# A Minibinder against GreA: Interface Chemistry, Mutation by Mutation

The target was the bacterial transcription elongation factor GreA, which helps RNA polymerase resume work after it has stalled. The binder was a minibinder of 84 residues. Both the structures and the verdicts on binding described here were computed, and none was measured at the bench.

Target sequence: MADDTVYMTEEGLEELKEELHRLRTEERSRIADEIAEARAKGDLSENAEYDAAKEEQGKLEARIAEIEDTIARARVVDESTVDDSKAYILSSVTVENLDSGAEQTYTLVSEQEADVSEGKISVDSPIGEGLLGQEEGDEVEIDVPAGTVHLKIIDISR

Starting design: MKEELLKLAKKVRKYQKKLSGPIKEVSENLIEAGKEVLKFVEKEKGREFLKEKIKEAVKTPVGFRKTLIYQQDFILYRLIMMPQ

Folding the sequences together gives this model.
């Protein structure tokens, strides 16, 4: 359905488009040449080189399709969206873990910029998605594959 | 343990920064990042899910984006659940 919007910055979208272009041109050609080279070596039924190249081709096309879908669903964040009370991409969100009382601050970013060691989390991650659109004072319960987190939003800034 | 998780996060990020280049190398980097995360996951509930995502990166034309997201999410979960 149309609810699968992927939020990102202008720079994040540009990076995806550049990678898509490289994959569609350079990588596609490189793998096609590998397949052609493997075929030129003879019997395809026992050709490990051909099998490996075909497997790589499948991975390439899946990644291309994934990037195309992401771009099609992308919404570039416009600063004219003025509801400063809600967590959004580029927001710094301070949360309290309601089970431990610990407070942490995370910056919501695009996937390309995600770096958990610097407190940057993707808006498309389960935890980032759970924080998106929330307001100060909101309590959220976020189910992720590793378990469940219970967070209270203390502060949102940009 | 927090210091070890932060070192893991930095190591995983280094693998993930190698996501431009030949698709074979990118696939291998995602698998290595997943293996590093798997070494720290001890709860069976989340461990099997991560193993499946690693297998998808190895054996099927499955989205690298989702694999990357879950690798970081497992580390984030552990960091969030730590006291102070």

In its modelled pose, the starting design met GreA mainly through its first and last helices and the start of its second. On helix 1, A9 and K10 lay against the target's S117, while the side chain of R13 hydrogen-bonded to the backbone of the target's Q112 and A114. At the start of helix 2, I23 nestled among the target's E27, E56, K59, L60 and R63. Helix 4 supplied the longest stretch of contact. Near its beginning, R65 formed salt bridges with the target's E111 and D124. Farther along, L76, Y77 and I80 covered a largely nonpolar surface that included the target's Y106, I121, I127 and V149. F49, on helix 3, rested on the target's P145.

1. The first variant carried K43→N, in the loop between helices 2 and 3. For this binder, association with the target was predicted to be strongly favored over the starting design, so it became the parent sequence. K43 had made no steady contact with GreA; N43 came lightly against the target's P145, A146 and G147. Elsewhere, the side chain of Q16 gained a hydrogen bond to the backbone of the target's E111, and S20 settled on E19, while I23 lost its contacts with E27. A short polar side chain may suit this spot better than a long charged one, but such faint contacts do not account for so large a gain.

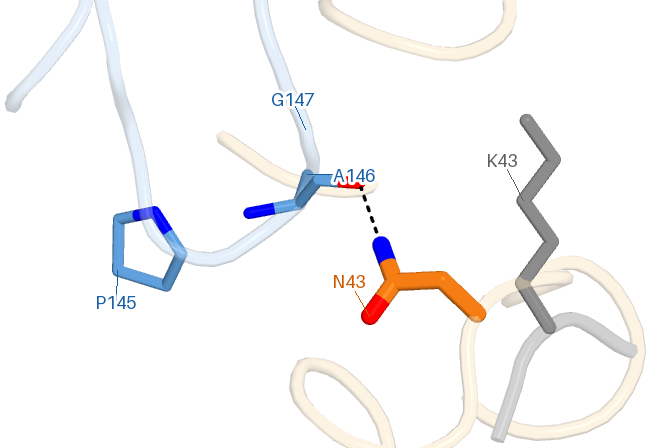
Close-up of K43→N, with the old side chain in gray, the new one in orange and the target's P145, A146 and G147 in blue. Dashes in these pictures mark polar contacts in a single prediction; some don't hold up in repeat predictions, and the text doesn't count them.

2. The next variant combined R13→Q, on helix 1, with G21→K, in the loop between helices 1 and 2. With both in place, affinity for the target was predicted to decrease. Q13 still lay against the target's D115, though without arginine's positive charge. The backbone of G21 had hydrogen-bonded to the target's R63, whereas K21 only grazed that residue. The contacts of S20 with E19 and of F64 with R63 also disappeared. Loss of the backbone bond at position 21 may have contributed, but this pair could not show which mutation was responsible. The parent sequence was kept.

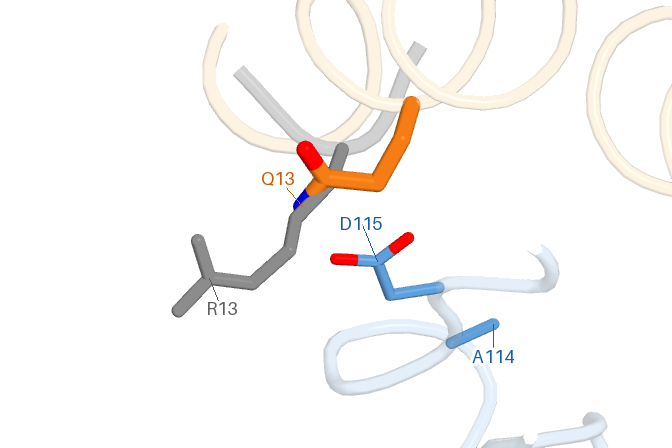
Close-up of R13→Q, with the target's A114 and D115.

3. G63→A, in the loop before helix 4, was tried with I75→P, within that helix. Per the model, the pair probably lowered affinity for the target by a large margin, and the parent sequence stood. In the parent, the backbone of G63 hydrogen-bonded to the target's E66, and I75 lightly met V116. The variant could not be placed on GreA with any certainty, so its new contacts cannot be read. Proline commonly disrupts a helix when placed inside it, which makes I75→P a plausible cause, though the two mutations were not separated.

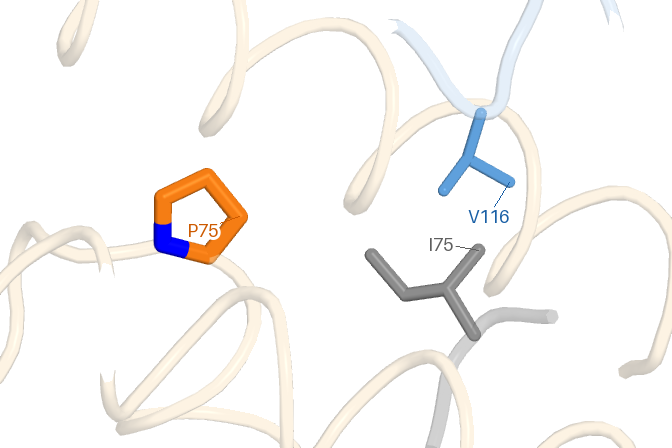
Close-up of I75→P, with the variant laid onto the earlier design's pose and the target's V116 shown.

4. Here R13→Q returned, this time beside F74→M on helix 4. The predicted call was no real change in binding, and the parent sequence was retained. Q13 again rested on the target's D115. F74 had lain firmly against P145 and A146, while M74 met them only loosely. In partial exchange, K10 gained salt bridges with the target's D115 and E118, and the side chain of K17 reached the backbone of Q112. These new polar contacts may have offset the weaker packing at position 74.

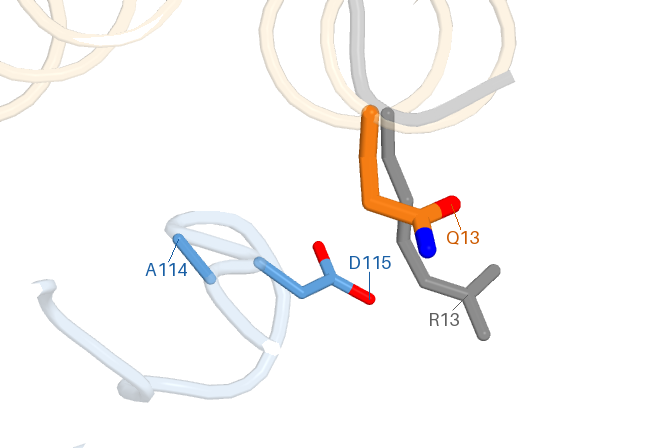
Close-up of R13→Q in the variant that also carried F74→M, with the target's A114 and D115.

5. The fifth variant carried G21→K alone. With it applied, binding was predicted to go down, and the parent sequence remained in place. The backbone hydrogen bond from G21 to the target's R63 was lost, and K21 made only slight contact with E27. G63 lost its backbone bond to E66, and F64 came away from R63. R65 gained a salt bridge with E66, evidently without making up the difference. Tested by itself, the mutation was enough to bring a predicted loss; a long side chain in place of glycine may have disturbed the loop's backbone contacts.

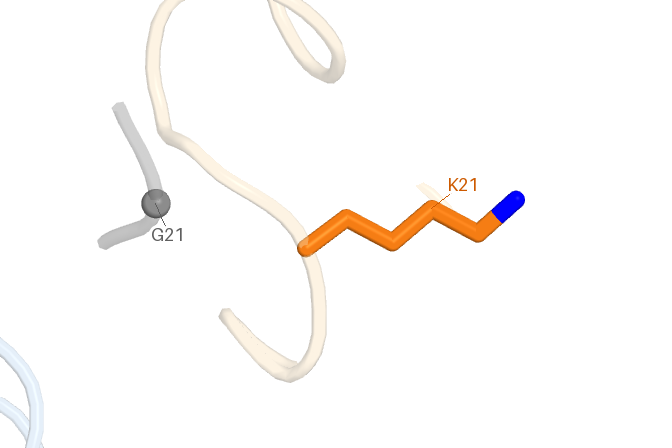
Close-up of G21→K, with the old binder laid onto the new pose and no target residue near enough to be drawn.

6. Next came L6→Y, near the start of helix 1. For this binder, association with the target was predicted to be on par with the parent sequence, which was left unchanged. L6 had lain against the target's S117, and Y6 did the same. Both side chains offer nonpolar surface, so the contact probably did not depend on the exact shape.

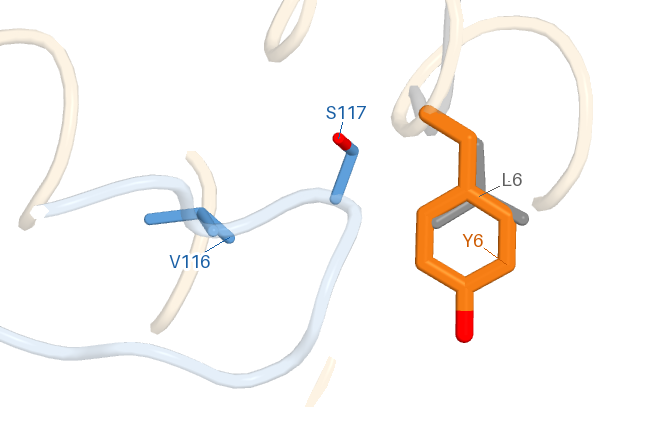
Close-up of L6→Y, with the target's V116 and S117.

7. Y70→F, on helix 4, removed a single hydroxyl group. Affinity was predicted to stay put, and the parent sequence was not replaced. Y70 and F70 both rested on the target's P126, and R65 picked up contact with L16. The aromatic ring, common to both residues, probably did most of the work here.

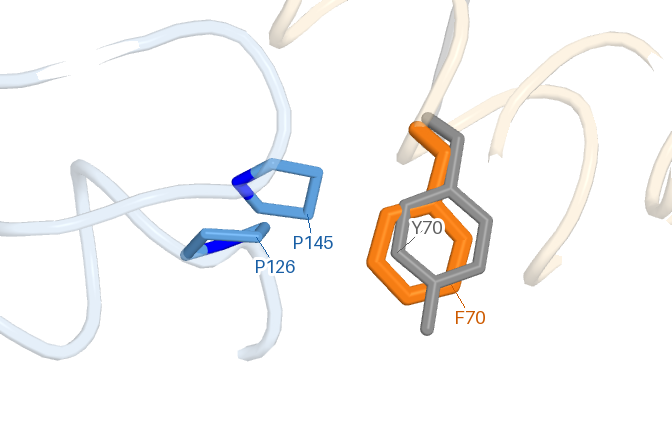
Close-up of Y70→F, with the target's P126 and P145.

8. R13→S, on helix 1, was paired with Y77→F, on helix 4. Per the model, the two together probably did not alter affinity for the target, so the parent sequence carried on. The side chain of S13 hydrogen-bonded to the backbone of the target's A114 and stayed against D115. F77 covered the same four residues as Y77 had: A146, G147, T148 and V149. K10 exchanged its packing on S117 for a salt bridge with E118. The preserved contacts fit an unchanged prediction, and suggest that the ring at position 77 mattered more than its hydroxyl.

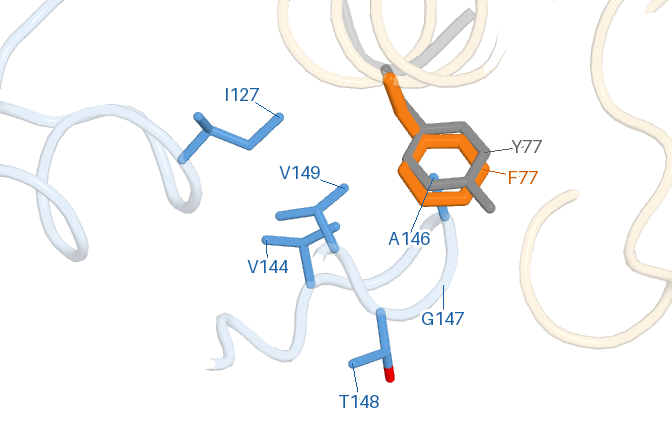
Close-up of Y77→F, with the target's I127, V144, A146, G147, T148 and V149.

9. N43→F revisited the loop between helices 2 and 3. The predicted call was weaker binding, and the parent sequence kept N43. Phenylalanine touched the target's P145, A146 and G147 as lightly as asparagine had, and R65 lost its salt bridge with E111. The large nonpolar ring thus found no firmer hold, and may simply have suited this site less well than a small polar side chain.

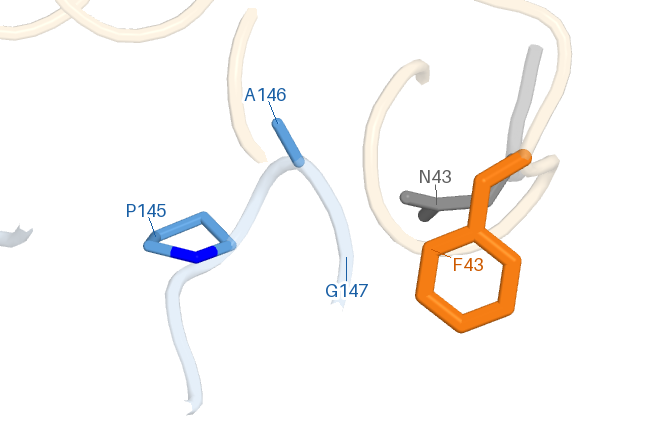
Close-up of N43→F, with the target's P145, A146 and G147.

10. L6→H, on helix 1, was combined with Y77→M, on helix 4. With both applied, binding was predicted to fall sharply, and the parent sequence was unchanged. H6 only skimmed the target's S117, where L6 had rested against it. M77 held all the contacts of Y77 and added V144. The listed contacts therefore do not explain so large a loss, and neither mutation can be singled out. Methionine does lack the aromatic ring shared by tyrosine and phenylalanine, which may have mattered.

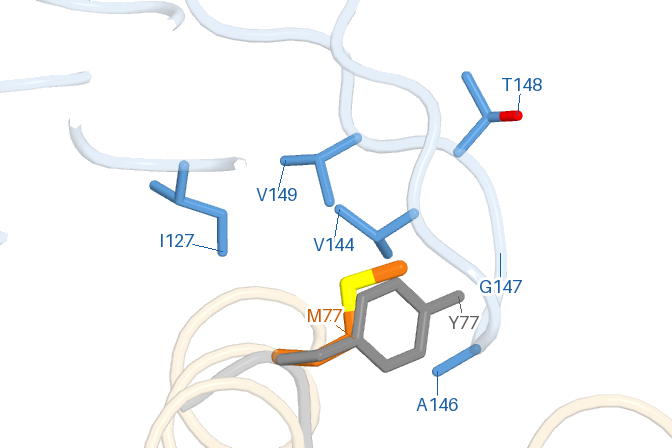
Close-up of Y77→M, with the target's I127, V144, A146, G147, T148 and V149.

11. L6→A, on helix 1, was introduced with P61→T, in the loop before helix 4. For this binder, association was predicted to be on par with the parent sequence, which was kept. A6 made only faint contact with the target's S117. P61 had rested on K59; T61 did so too, reached R63, and hydrogen-bonded through its side chain to the backbone of K59. R13 gained a bond to the backbone of E113, while Q16 lost its bond to that of E111. The gains at and around position 61 may have balanced the smaller side chain at position 6.

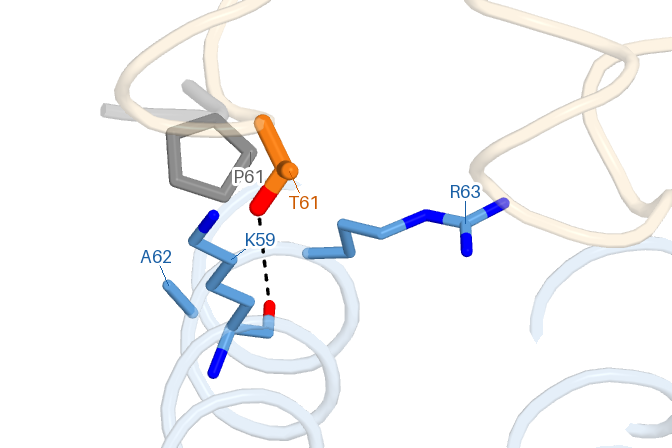
Close-up of P61→T, with the target's K59, A62 and R63.

12. P22→W, in the loop leading into helix 2, was joined by F49→M, on helix 3. With this pair, affinity for the target was predicted to decrease greatly, and the parent sequence held. P22 had lightly met the target's E27, R30 and R63, and F49 had lain against P145. No reliable placement of the variant emerged, so neither new side chain can be assigned a contact. Tryptophan is far bulkier than proline and may not have fitted, but F49→M could equally have contributed.

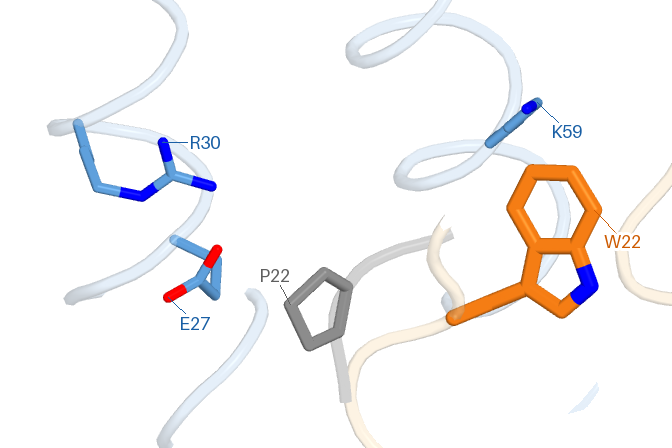
Close-up of P22→W, with the target's E27, R30 and K59.

13. P61→G, in the loop before helix 4, was tested with L68→F, on that helix. Per the model, the pair probably boosted affinity for the target, and this variant became the new parent sequence. G61 touched the target's K59 and R63 only lightly, and position 68 had no steady contact either before or after. The changes lay nearby: K66 gained a salt bridge with E111 as R65 lost its own, I69 moved from D124 onto S122, and the side-chain bond of Q16 shifted from the backbone of E111 to that of A114. Neither mutated residue gained a firm contact, so the direct contacts leave the improvement unexplained, and the credit cannot be divided.

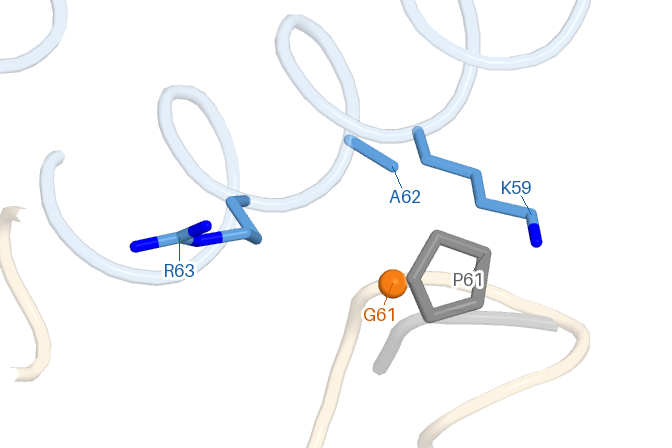
Close-up of P61→G, with the target's K59, A62 and R63.

14. L19→Y, in the loop after helix 1, came with K66→V, on helix 4. The predicted call was much weaker binding, so the parent sequence stayed. The backbone of L19 had hydrogen-bonded to the target's R63. K66 had formed a salt bridge with E111 and a side-chain hydrogen bond to the backbone of D124. The variant had no dependable pose. Valine carries no charge and could not have replaced that salt bridge, a likely though unisolated reason for the loss.

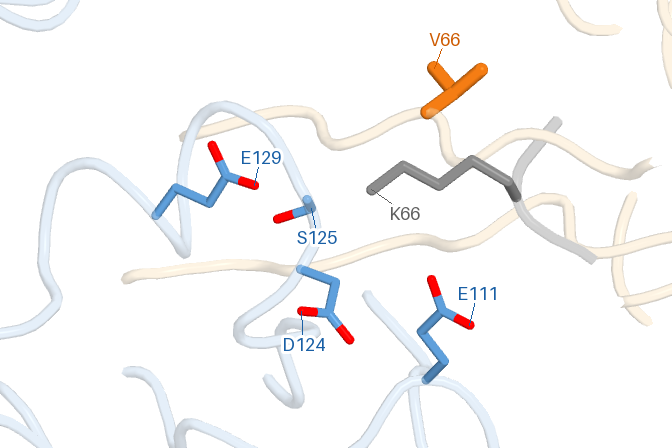
Close-up of K66→V, with the variant laid onto the earlier design's pose and the target's E111, D124, S125 and E129 shown.

15. I69→Y, on helix 4, was paired with M82→Y, just beyond that helix. With both applied, binding was predicted to go down substantially, and the parent sequence was again retained. Y69 hydrogen-bonded to the target's S122 and to the backbone of S125, but it gave up the packing of I69 on E111. M82 had brushed S100; Y82 had no steady contact. Q16 and K66 also lost side-chain bonds to the backbone of A114 and D124, respectively. The larger, more polar tyrosine at position 69 may have gained its bonds at its neighbors' expense, though M82→Y remains a possible contributor.

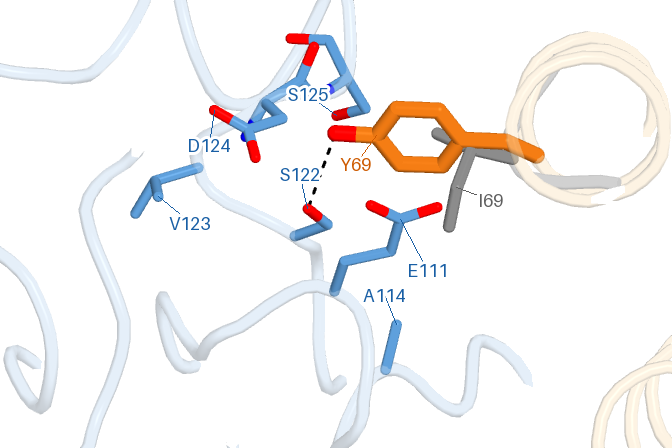
Close-up of I69→Y, with the target's E111, A114, S122, V123, D124 and S125.

16. V58→L, at the end of helix 3, was combined with L76→F, on helix 4. For this binder, association was predicted to be disfavored relative to the parent sequence, which was not replaced. L58 kept the backbone hydrogen bond to the target's K59, and F76 still packed against Y106, V116, I121 and I127. However, I80 lost its contact with I127, and F64 lost its contact with R63. The bulkier ring at position 76 may have crowded its surroundings, although the two mutations were not tested apart.

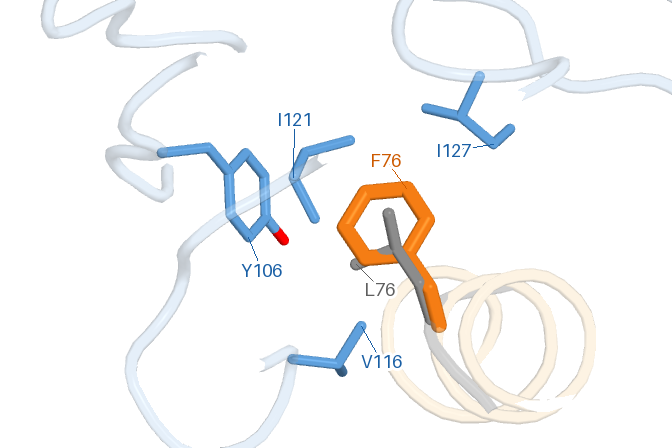
Close-up of L76→F, with the target's Y106, V116, I121 and I127.

The best design overall was therefore the variant from paragraph 13, which carried K43→N, P61→G and L68→F. It was predicted to bind far better than the starting design, with a confidently modelled interface.

Final design: MKEELLKLAKKVRKYQKKLSGPIKEVSENLIEAGKEVLKFVENEKGREFLKEKIKEAVKTGVGFRKTFIYQQDFILYRLIMMPQ

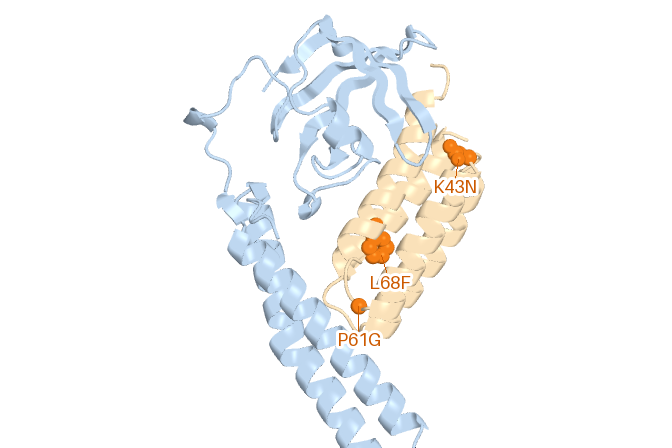
The whole final complex, with the target in pale blue, the binder in pale orange, and the side chains that differ from the starting design as orange spheres.

Taken together, the predictions favor a binder that lays a mostly nonpolar helix 4 across GreA and frames it with well-placed polar contacts. L76, Y77 and I80 form the core of that surface, against the target's Y106, I127, V149 and their neighbors. Position 77 appears to accept either tyrosine or phenylalanine, while methionine appeared only in a pair that fared much worse. Leucine is the safer choice at 76, since phenylalanine there accompanied a loss. At position 70 an aromatic ring suffices on the target's P126, with or without the hydroxyl.

Near the target's acidic E111, a lysine at 66 is favored, and isoleucine is preferred to tyrosine at 69; both lessons come from paired mutations and remain tentative. Position 13 is more forgiving: glutamine and serine each appeared in variants predicted to match their parent. Position 6 likewise tolerated tyrosine alone and alanine in a pair.

The loops call for restraint. Glycine is clearly preferred to lysine at 21, and asparagine to either lysine or phenylalanine at 43. Glycine at 61 belongs to the best design, but its benefit was never separated from that of L68→F. What the predictions advise against is bulk in the loops, proline within helix 4, and the loss of positive charge facing E111, with the caution that the proline, the tryptophan at 22 and the valine at 66 were each tested only alongside another mutation.